# Mutating a minibinder against a Marseillevirus MORN repeat-containing protein

Target, a MORN repeat-containing protein from an unclassified Marseillevirus (possibly one domain of it): MKKFLGQREFAALELVSNEPCEIRENSEITFKPAKPGSAWRETETITFSKKVSYLFGTDIRQGPYETTKKAETYSRSPKGKVTETESPIVEKGRFFNNKKDGEIRRSYFYRKNKAEELEFRRGTCSTYKNGEKMQTFWMNENGEKTRPVVD

Starting binder, 92 residues: GEFMDIEEDFEFLVEVYKRDPQRLAEMVEQLGNDVFFEADEELSDDPDMIELADNHLKISNFIEKGNTDFKKIKKLIKKLLKKAEKVLKKLN

This is the structural model for those sequences.
Amino acid sequence: MKKFLGQREFAALELVSNEPCEIRENSEITFKPAKPGSAWRETETITFSKKVSYLFGTDIRQGPYETTKKAETYSRSPKGKVTETESPIVEKGRFFNNKKDGEIRRSYFYRKNKAEELEFRRGTCSTYKNGEKMQTFWMNENGEKTRPVVD
Amino acid sequence: GEFMDIEEDFEFLVEVYKRDPQRLAEMVEQLGNDVFFEADEELSDDPDMIELADNHLKISNFIEKGNTDFKKIKKLIKKLLKKAEKVLKKLN
């Protein structure tokens, strides 16, 4: 069973396209306000990175993409406990003619194992047709669809 | 001690939704991910944790599908906050 795909496997996904495509990478850092003194984080920094395939010489998104959101956050509980998190949210999928197409996999819930490596535990797999999200399923730690998200 | 003030947080998130629905989706997603990352093995499979994760996905799907039913999104936000409160109490 494969773990949810990480950054190191992105290049292999790009090789499945028949049309000439090029990768564009971009990163940005933003500050997002949070409500002080609540369970919501008092975030200072969100790093968002993208790797997106485009049809060569155009602004048309075509082929595989991956986005990663990492947040350097901390929250203050009513008892003064400070919590920091570094778990990423990773989305992988493809575009066809600027629209999401096929299966889009989004990885949320990672945990650290005994070797200090992040292990994927839960995510979603959404099917898109012509840019419209048709259905969302939960994925288990092996990347297998389990149950649909109802409602 | 209290980890959340549901009525205050509800009003805040409704205001976020009014200004920028996509921002609401991002915030509730990050809350779910932060809470799960902090959970131990036992809590990560707890029914309350699973429901919290479902609740944020319902909000995200509502927004992405372009639904504009304001009563519905307010109900979803309230459900999310009530479940988040239960899970956060279990973390401590």
């Amino acid at each position: 069973m494969k773990k949810f795909l990480g950054q190191r496997e992105f290049a292999a996904l790009e090789l499945v396209s028949n049309e000439p495509c090029e990768i564009r990478e971009n990163s940005e850092i933003t500050f997002k306000p949070a409500k002080p003194g609540s369970a919501w984080r008092e975030t200072e920094t969100i790093t968002f990175s993208k790797k997106v395939s485009y049809l060569f010489g155009t602004d048309i998104r075509q082929g595989p993409y991956e986005t990663t959101k990492k947040a350097e956050t901390y929250s203050r509980s009513p008892k003064g406990k400070v919590t920091e998190t570094e778990s990423p949210i990773v989305e992988k999928g493809r575009f066809f003619n600027n629209k999401k197409d096929g299966e889009i996999r989004r990885s949320y819930f990672y945990r650290k194992n005994k070797a200090e490596e992040l292990e994927f535990r839960r995510g979603t797999c959404s099917t898109y047709k012509n840019g419209e999200k048709m259905q969302t399923f939960w994925m288990n730690e092996n990347g297998e669809k389990t149950r649909p998200v109802v409602d | 001690g209290e980890f959340m003030d549901i009525e205050e947080d509800f009003e805040f998130l409704v205001e976020v939704y009014k200004r920028d629905p996509q921002r609401l989706a991002e915030m509730v997603e990050q809350l779910g991910n932060d809470v799960f990352f902090e959970a131990d093995e036992e809590l990560s499979d707890d029914p309350d944790m699973i429901e919290l994760a479902d609740n944020h996905l319902k909000i995200s799907n509502f927004i992405e599908k372009g639904n504009t039913d304001f009563k519905k999104i307010k109900k979803l936000i309230k459900k999310l906050l009530k479940k988040a409160e239960k899970v956060l109490k279990k973390l401590n």

The site was a surface of strands and loops, rich in basic and aromatic residues. The binder's first helix lay against target Lys35 and Trp40, its second reached Ile89, Phe109 and Arg111, and its third covered Tyr108, Trp138 and Val149. Acidic binder residues paired with the target's lysines and arginines.

All structures and binding outcomes here were predicted by computer, not measured. Each mutant was made from the running best, initially the starting binder, and compared with it.

## Q30H and L57F

Q30H with L57F sharply decreased predicted affinity. Binder Gln30 had rested on target Arg41, and Leu57 on Thr124, Trp138 and Val149. Rigid rings may have fitted poorly, but the mutant could not be placed reliably.

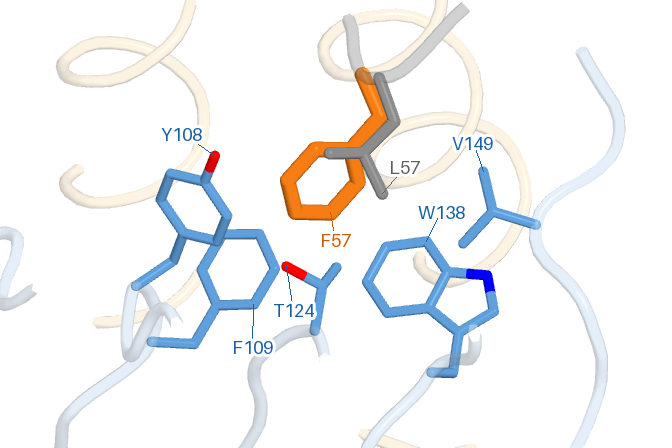
L57F near target Thr124, Trp138 and Val149, with the old side chain gray, the new one orange and target residues blue. Here and below, any dashes link polar atoms that lie close in one sampled model; a bond that most other predictions lack is treated as absent in the text.

## F37Q, I50L and A53M

Predicted affinity increased with F37Q, I50L and A53M, making this the running best. Binder Met53 kept alanine's contacts with target Phe109 and Trp138 and also reached Arg122, while Leu50 settled against Arg147, which isoleucine had only grazed. Gln37 gave up phenylalanine's packing on Thr85, Ser87, Lys112 and Leu118. Fuller packing along the third helix may have outweighed that loss.

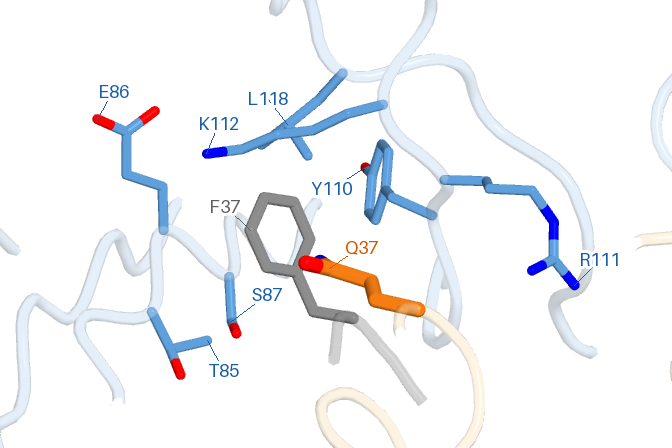
F37Q near target Ser87, Tyr110, Lys112 and Leu118.

## A39N and M53Y

A39N with M53Y caused a large decrease in predicted affinity and left no dependable bound model. The backbone of binder Ala39 had hydrogen-bonded to target Arg111. Tyrosine may have been too bulky for methionine's place among target Phe109, Arg122 and Trp138.

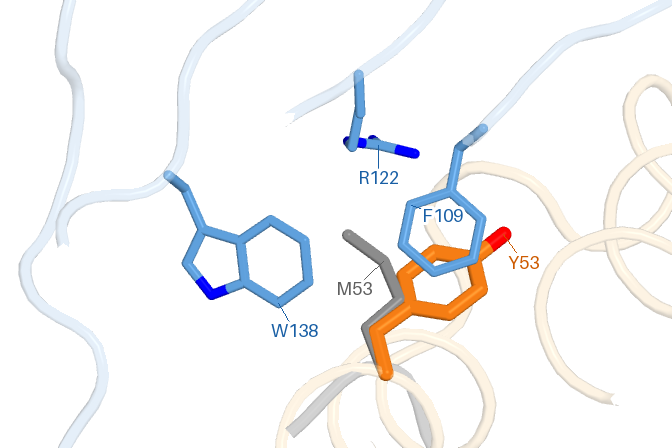
M53Y near target Phe109, Arg122 and Trp138.

## F3R, E8M and L88Q

Together, F3R, E8M and L88Q decreased predicted affinity. Binder Leu88 had packed on target Pro78 and Phe3 had brushed it, but neither polar replacement held a contact. Position 8 had no lasting partner before or after. Losing a small hydrophobic contact may have contributed.

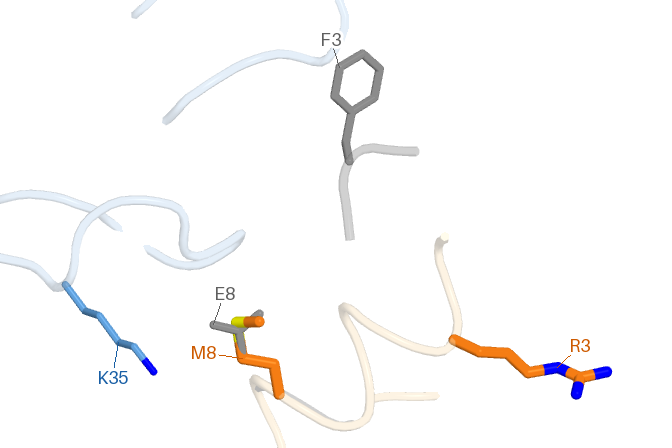
F3R and E8M with target Lys35, the old binder laid onto the new pose.

## F3Y and K65R

Predicted affinity was essentially unchanged by F3Y and K65R, which were not kept. Binder Tyr3 sat more firmly on target Pro78, and Arg65 preserved lysine's salt bridge to Asp151, so both mutations conserved the existing chemistry.

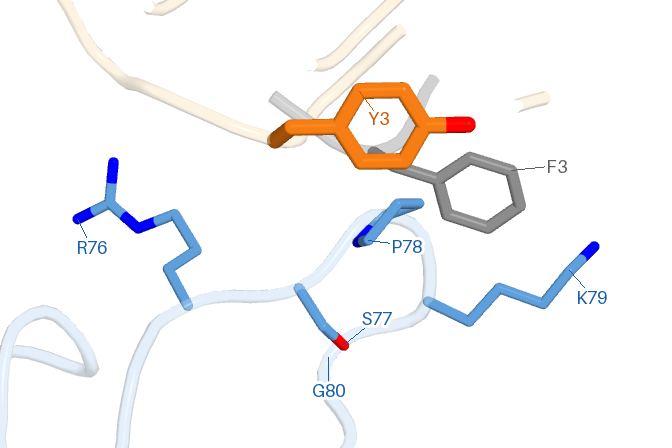
F3Y beside target Ser77, Pro78 and Lys79.

## H56R and K65Q

With H56R and K65Q, predicted affinity decreased steeply, and the binding geometry became uncertain. Binder His56 had packed on target Tyr108 and Phe109. Arginine added positive charge near an already basic surface, while glutamine could not form Lys65's salt bridge to target Asp151; either could have hurt.

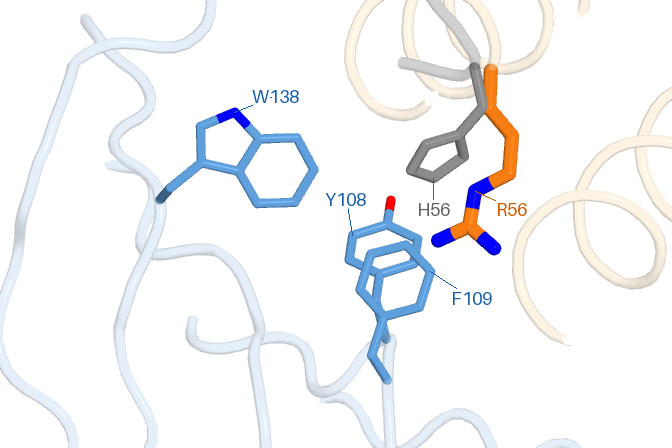
H56R near target Tyr108, Phe109 and Trp138.

## F12L and L91Y

F12L and L91Y greatly decreased predicted affinity, yielding no trustworthy complex. Binder Phe12 had lain against target Ser38 and Trp40, where leucine would offer less surface. Leu91 had no regular target partner, so contacts could not explain its part.

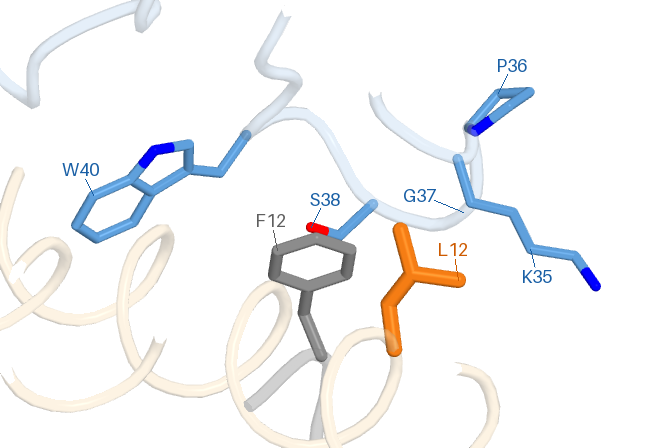
F12L near target Ser38 and Trp40, the mutant laid onto the earlier design's pose.

## F12L and L57N

Pairing F12L with L57N decreased predicted affinity. The binder shifted, and its Leu12 lost phenylalanine's contacts. Asn57 still touched target Trp138 and Val149 and hydrogen-bonded to Tyr108, but a polar amide was probably a poor substitute for leucine on this hydrophobic patch.

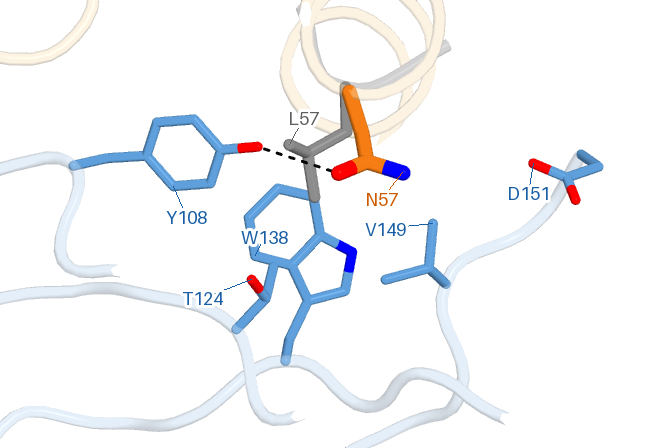
L57N near target Tyr108, Trp138 and Val149.

## F36D and L88F

A large decrease in predicted affinity followed F36D and L88F. Binder Phe36 had packed against target Phe109, Tyr110, Arg111, Arg121 and Arg122, with a backbone hydrogen bond to Arg111. Asp36 retained only Phe109, and Phe88 lost leucine's contact with Pro78. Even among arginines, a broad ring seemed more useful than a negative charge.

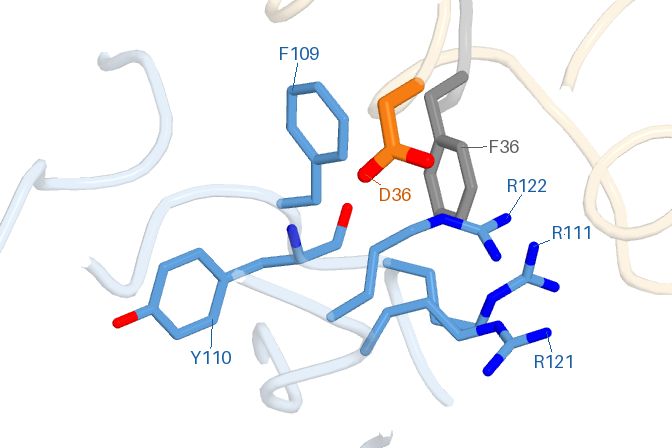
F36D among target Phe109, Tyr110, Arg111, Arg121 and Arg122.

## F36Q and E64N

F36Q with E64N also decreased predicted affinity heavily, and no credible arrangement emerged. Glutamine removed the same ring from the binder, again suggesting its importance, although asparagine also removed the charge that had paired binder Glu64 with target Lys133.

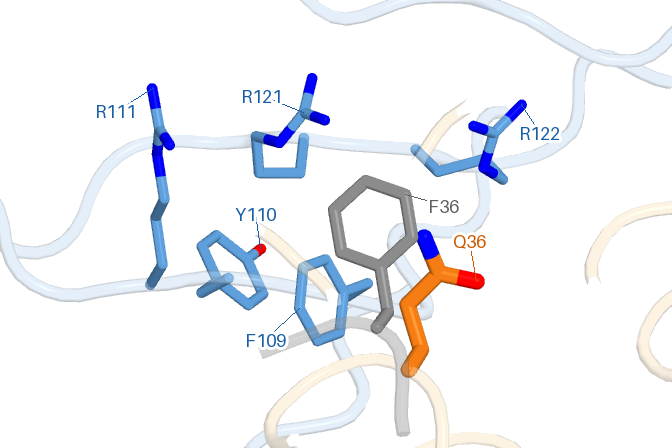
F36Q near target Phe109, Arg111 and Arg122.

## E41I and M53Q

Predicted affinity decreased drastically with E41I and M53Q, leaving the binder's position unresolved. Isoleucine could not replace binder Glu41's salt bridges to target Arg111 and Arg121. Glutamine, though close to methionine in length, brought a polar group to target Phe109 and Trp138. Either change was a plausible cause.

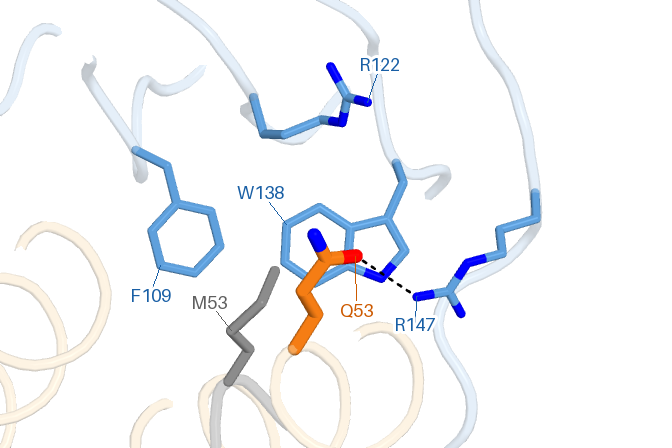
M53Q near target Phe109, Arg122, Trp138 and Arg147.

## E2K and Q22K

E2K and Q22K increased predicted affinity and were carried forward. Neither position touched the target consistently before or after. Binder Asp34 regained a salt bridge to target Arg41, but the contacts offered no direct explanation for the gain.

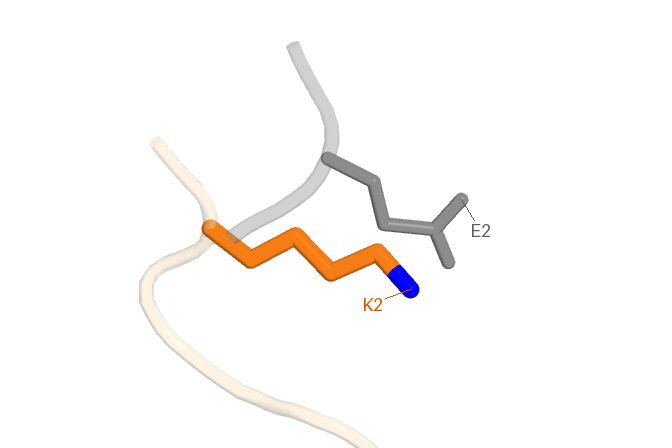
E2K, with the old binder laid onto the new pose and no target residue close enough to draw.

## D5W and H56F

The combination of D5W and H56F decreased predicted affinity severely and gave no convincing bound structure. Binder Asp5 had lacked a stable target contact. Phenylalanine may have been too bulky and rigid for histidine's place against target Tyr108 and Phe109, though tryptophan's effect could not be separated.

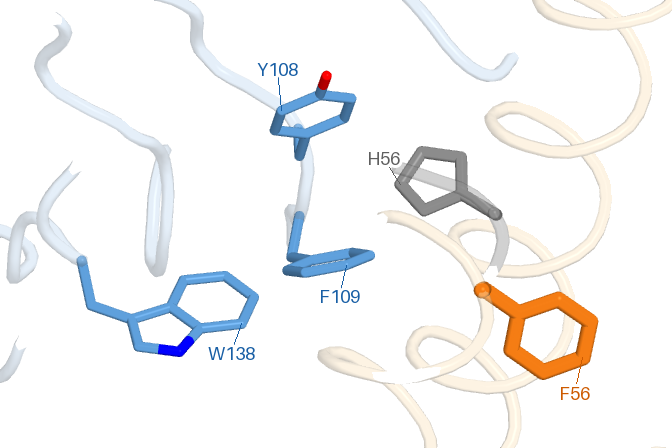
H56F near target Tyr108, Phe109 and Trp138.

## S44G and D54E

S44G and D54E decreased predicted affinity. Binder Gly44 lost serine's hydrogen bond to target Arg111. Glu54 kept the hydrogen bond to target Trp138 but lost aspartate's salt bridge to Arg147, and the binder shifted. The length of this acidic side chain may therefore have mattered alongside its charge.

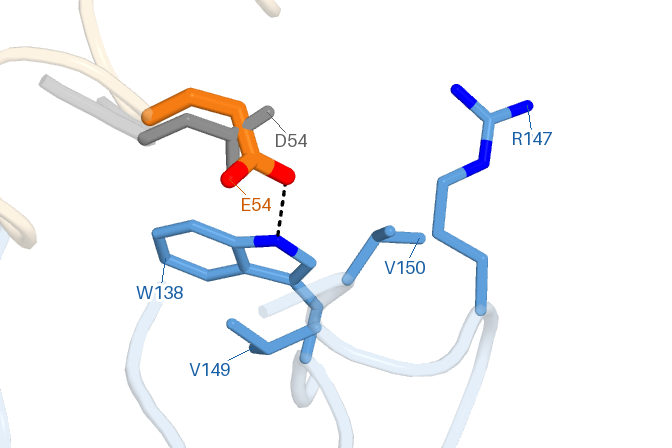
D54E near target Trp138, Arg147 and Val149.

## E26F and H56M

E26F with H56M increased predicted affinity and became the running best. Binder Glu26 had only skimmed target Phe48, whereas Phe26 packed against Ile46, Lys69, Lys70, Ala71 and Ile89 as the binder repositioned. Met56 kept histidine's contacts with target Tyr108 and Phe109. The newly covered nonpolar surface was a likely contributor, although neither mutation was tested alone.

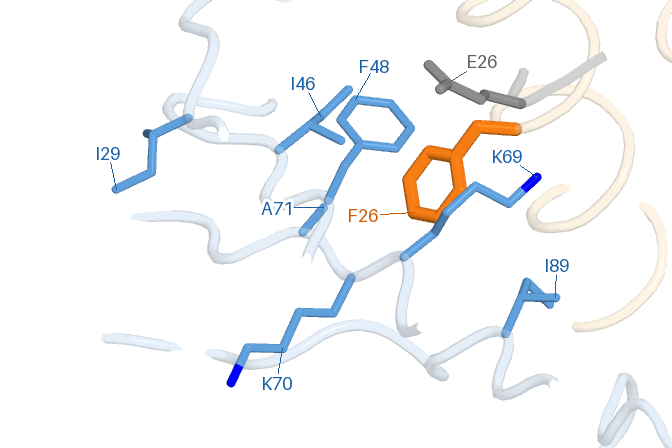
E26F near target Ile46, Phe48, Lys69, Ala71 and Ile89.

## M4L and D9K

M4L and D9K left predicted affinity about level and were not retained. Binder position 4 stayed out of contact. Lys9 lost aspartate's salt bridge to target Lys35 and its contacts with Trp40, suggesting that these were dispensable or offset by gains elsewhere, such as binder Lys65 pairing with target Asp151.

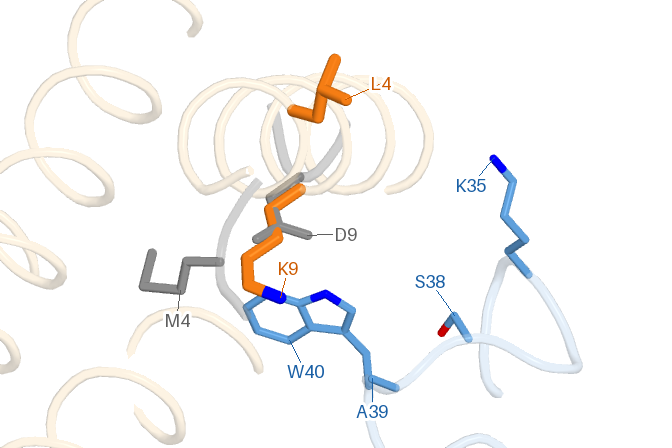
D9K and M4L with target Lys35, Ser38 and Trp40.

## R23I and G32A

Predicted affinity increased with R23I and G32A, and both were kept. Binder Arg23 had hydrogen-bonded to target Thr30 and lain against Lys32 and Ile46; Ile23 instead packed on Pro33 and Phe48. The methyl group of binder Ala32 met target Phe109, and binder Phe12 and Val16 also gained contact with Pro33. Closer nonpolar packing and one less positive charge beside target Lys32 may both have helped.

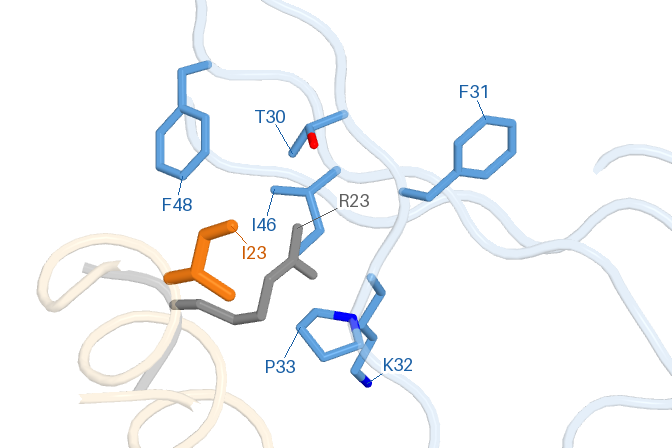
R23I near target Thr30, Lys32, Pro33, Ile46 and Phe48.

## I23R, M27E and Q37E

I23R, M27E and Q37E decreased predicted affinity. Binder Arg23 paired with target Glu44 but sat near the like-charged Lys32, while Glu27 paired with Lys32 but sat near Glu44. Both gave up their predecessors' packing on target Pro33, and Glu37 lost glutamine's hydrogen bonds to Ser87 and the Tyr110 backbone. The new salt bridges apparently did not compensate.

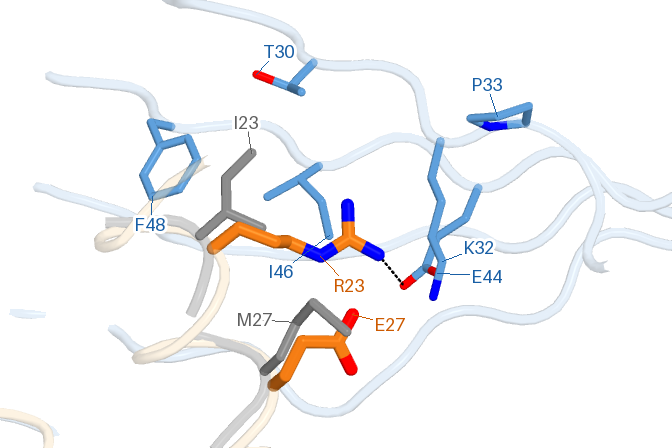
I23R and M27E near target Lys32, Pro33, Glu44 and Phe48.

## The final design

The best design overall carried E2K, Q22K, R23I, E26F, G32A, F37Q, I50L, A53M and H56M. Its predicted affinity was far higher than the starting binder's, and its interface was modelled with confidence. Here binder Lys22 formed a salt bridge with target Glu28.

Final binder: GKFMDIEEDFEFLVEVYKRDPKILAFMVEQLANDVFQEADEELSDDPDMLELMDNMLKISNFIEKGNTDFKKIKKLIKKLLKKAEKVLKKLN

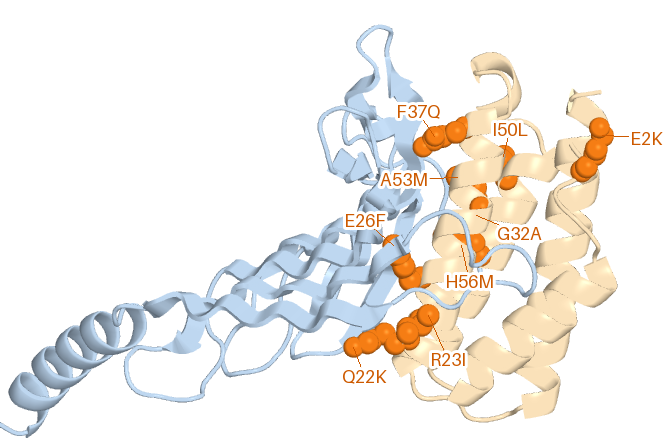
The final complex, with the target pale blue, the binder pale orange and side chains that differ from the start as orange spheres.

## What the target wanted from a binder

Because mutations came in groups, individual preferences remained inferences. The predictions favored nonpolar packing along the binder's second helix: Phe36 against target Phe109 and the neighboring arginines, Phe26 on Ile46, Ala71 and Ile89, and a small Ala32 on Phe109. Binder Phe12, Ile23 and Met27 gathered around target Pro33. On the third helix, flexible aliphatic side chains, Met53, Met56 and Leu57, suited the surface formed by target Tyr108, Phe109 and Trp138.

Around this core, the predictions favored keeping binder Glu41 and Asp54 opposite target Arg121 and Arg147, with Gln37 and Ser44 as hydrogen-bonding partners. They argued against large aromatic rings at binder positions 53, 56 and 57, polar replacements at 36, 53 and 57, arginine at 56, shrinking Phe12, and trading packing for charges beside target Lys32 and Glu44.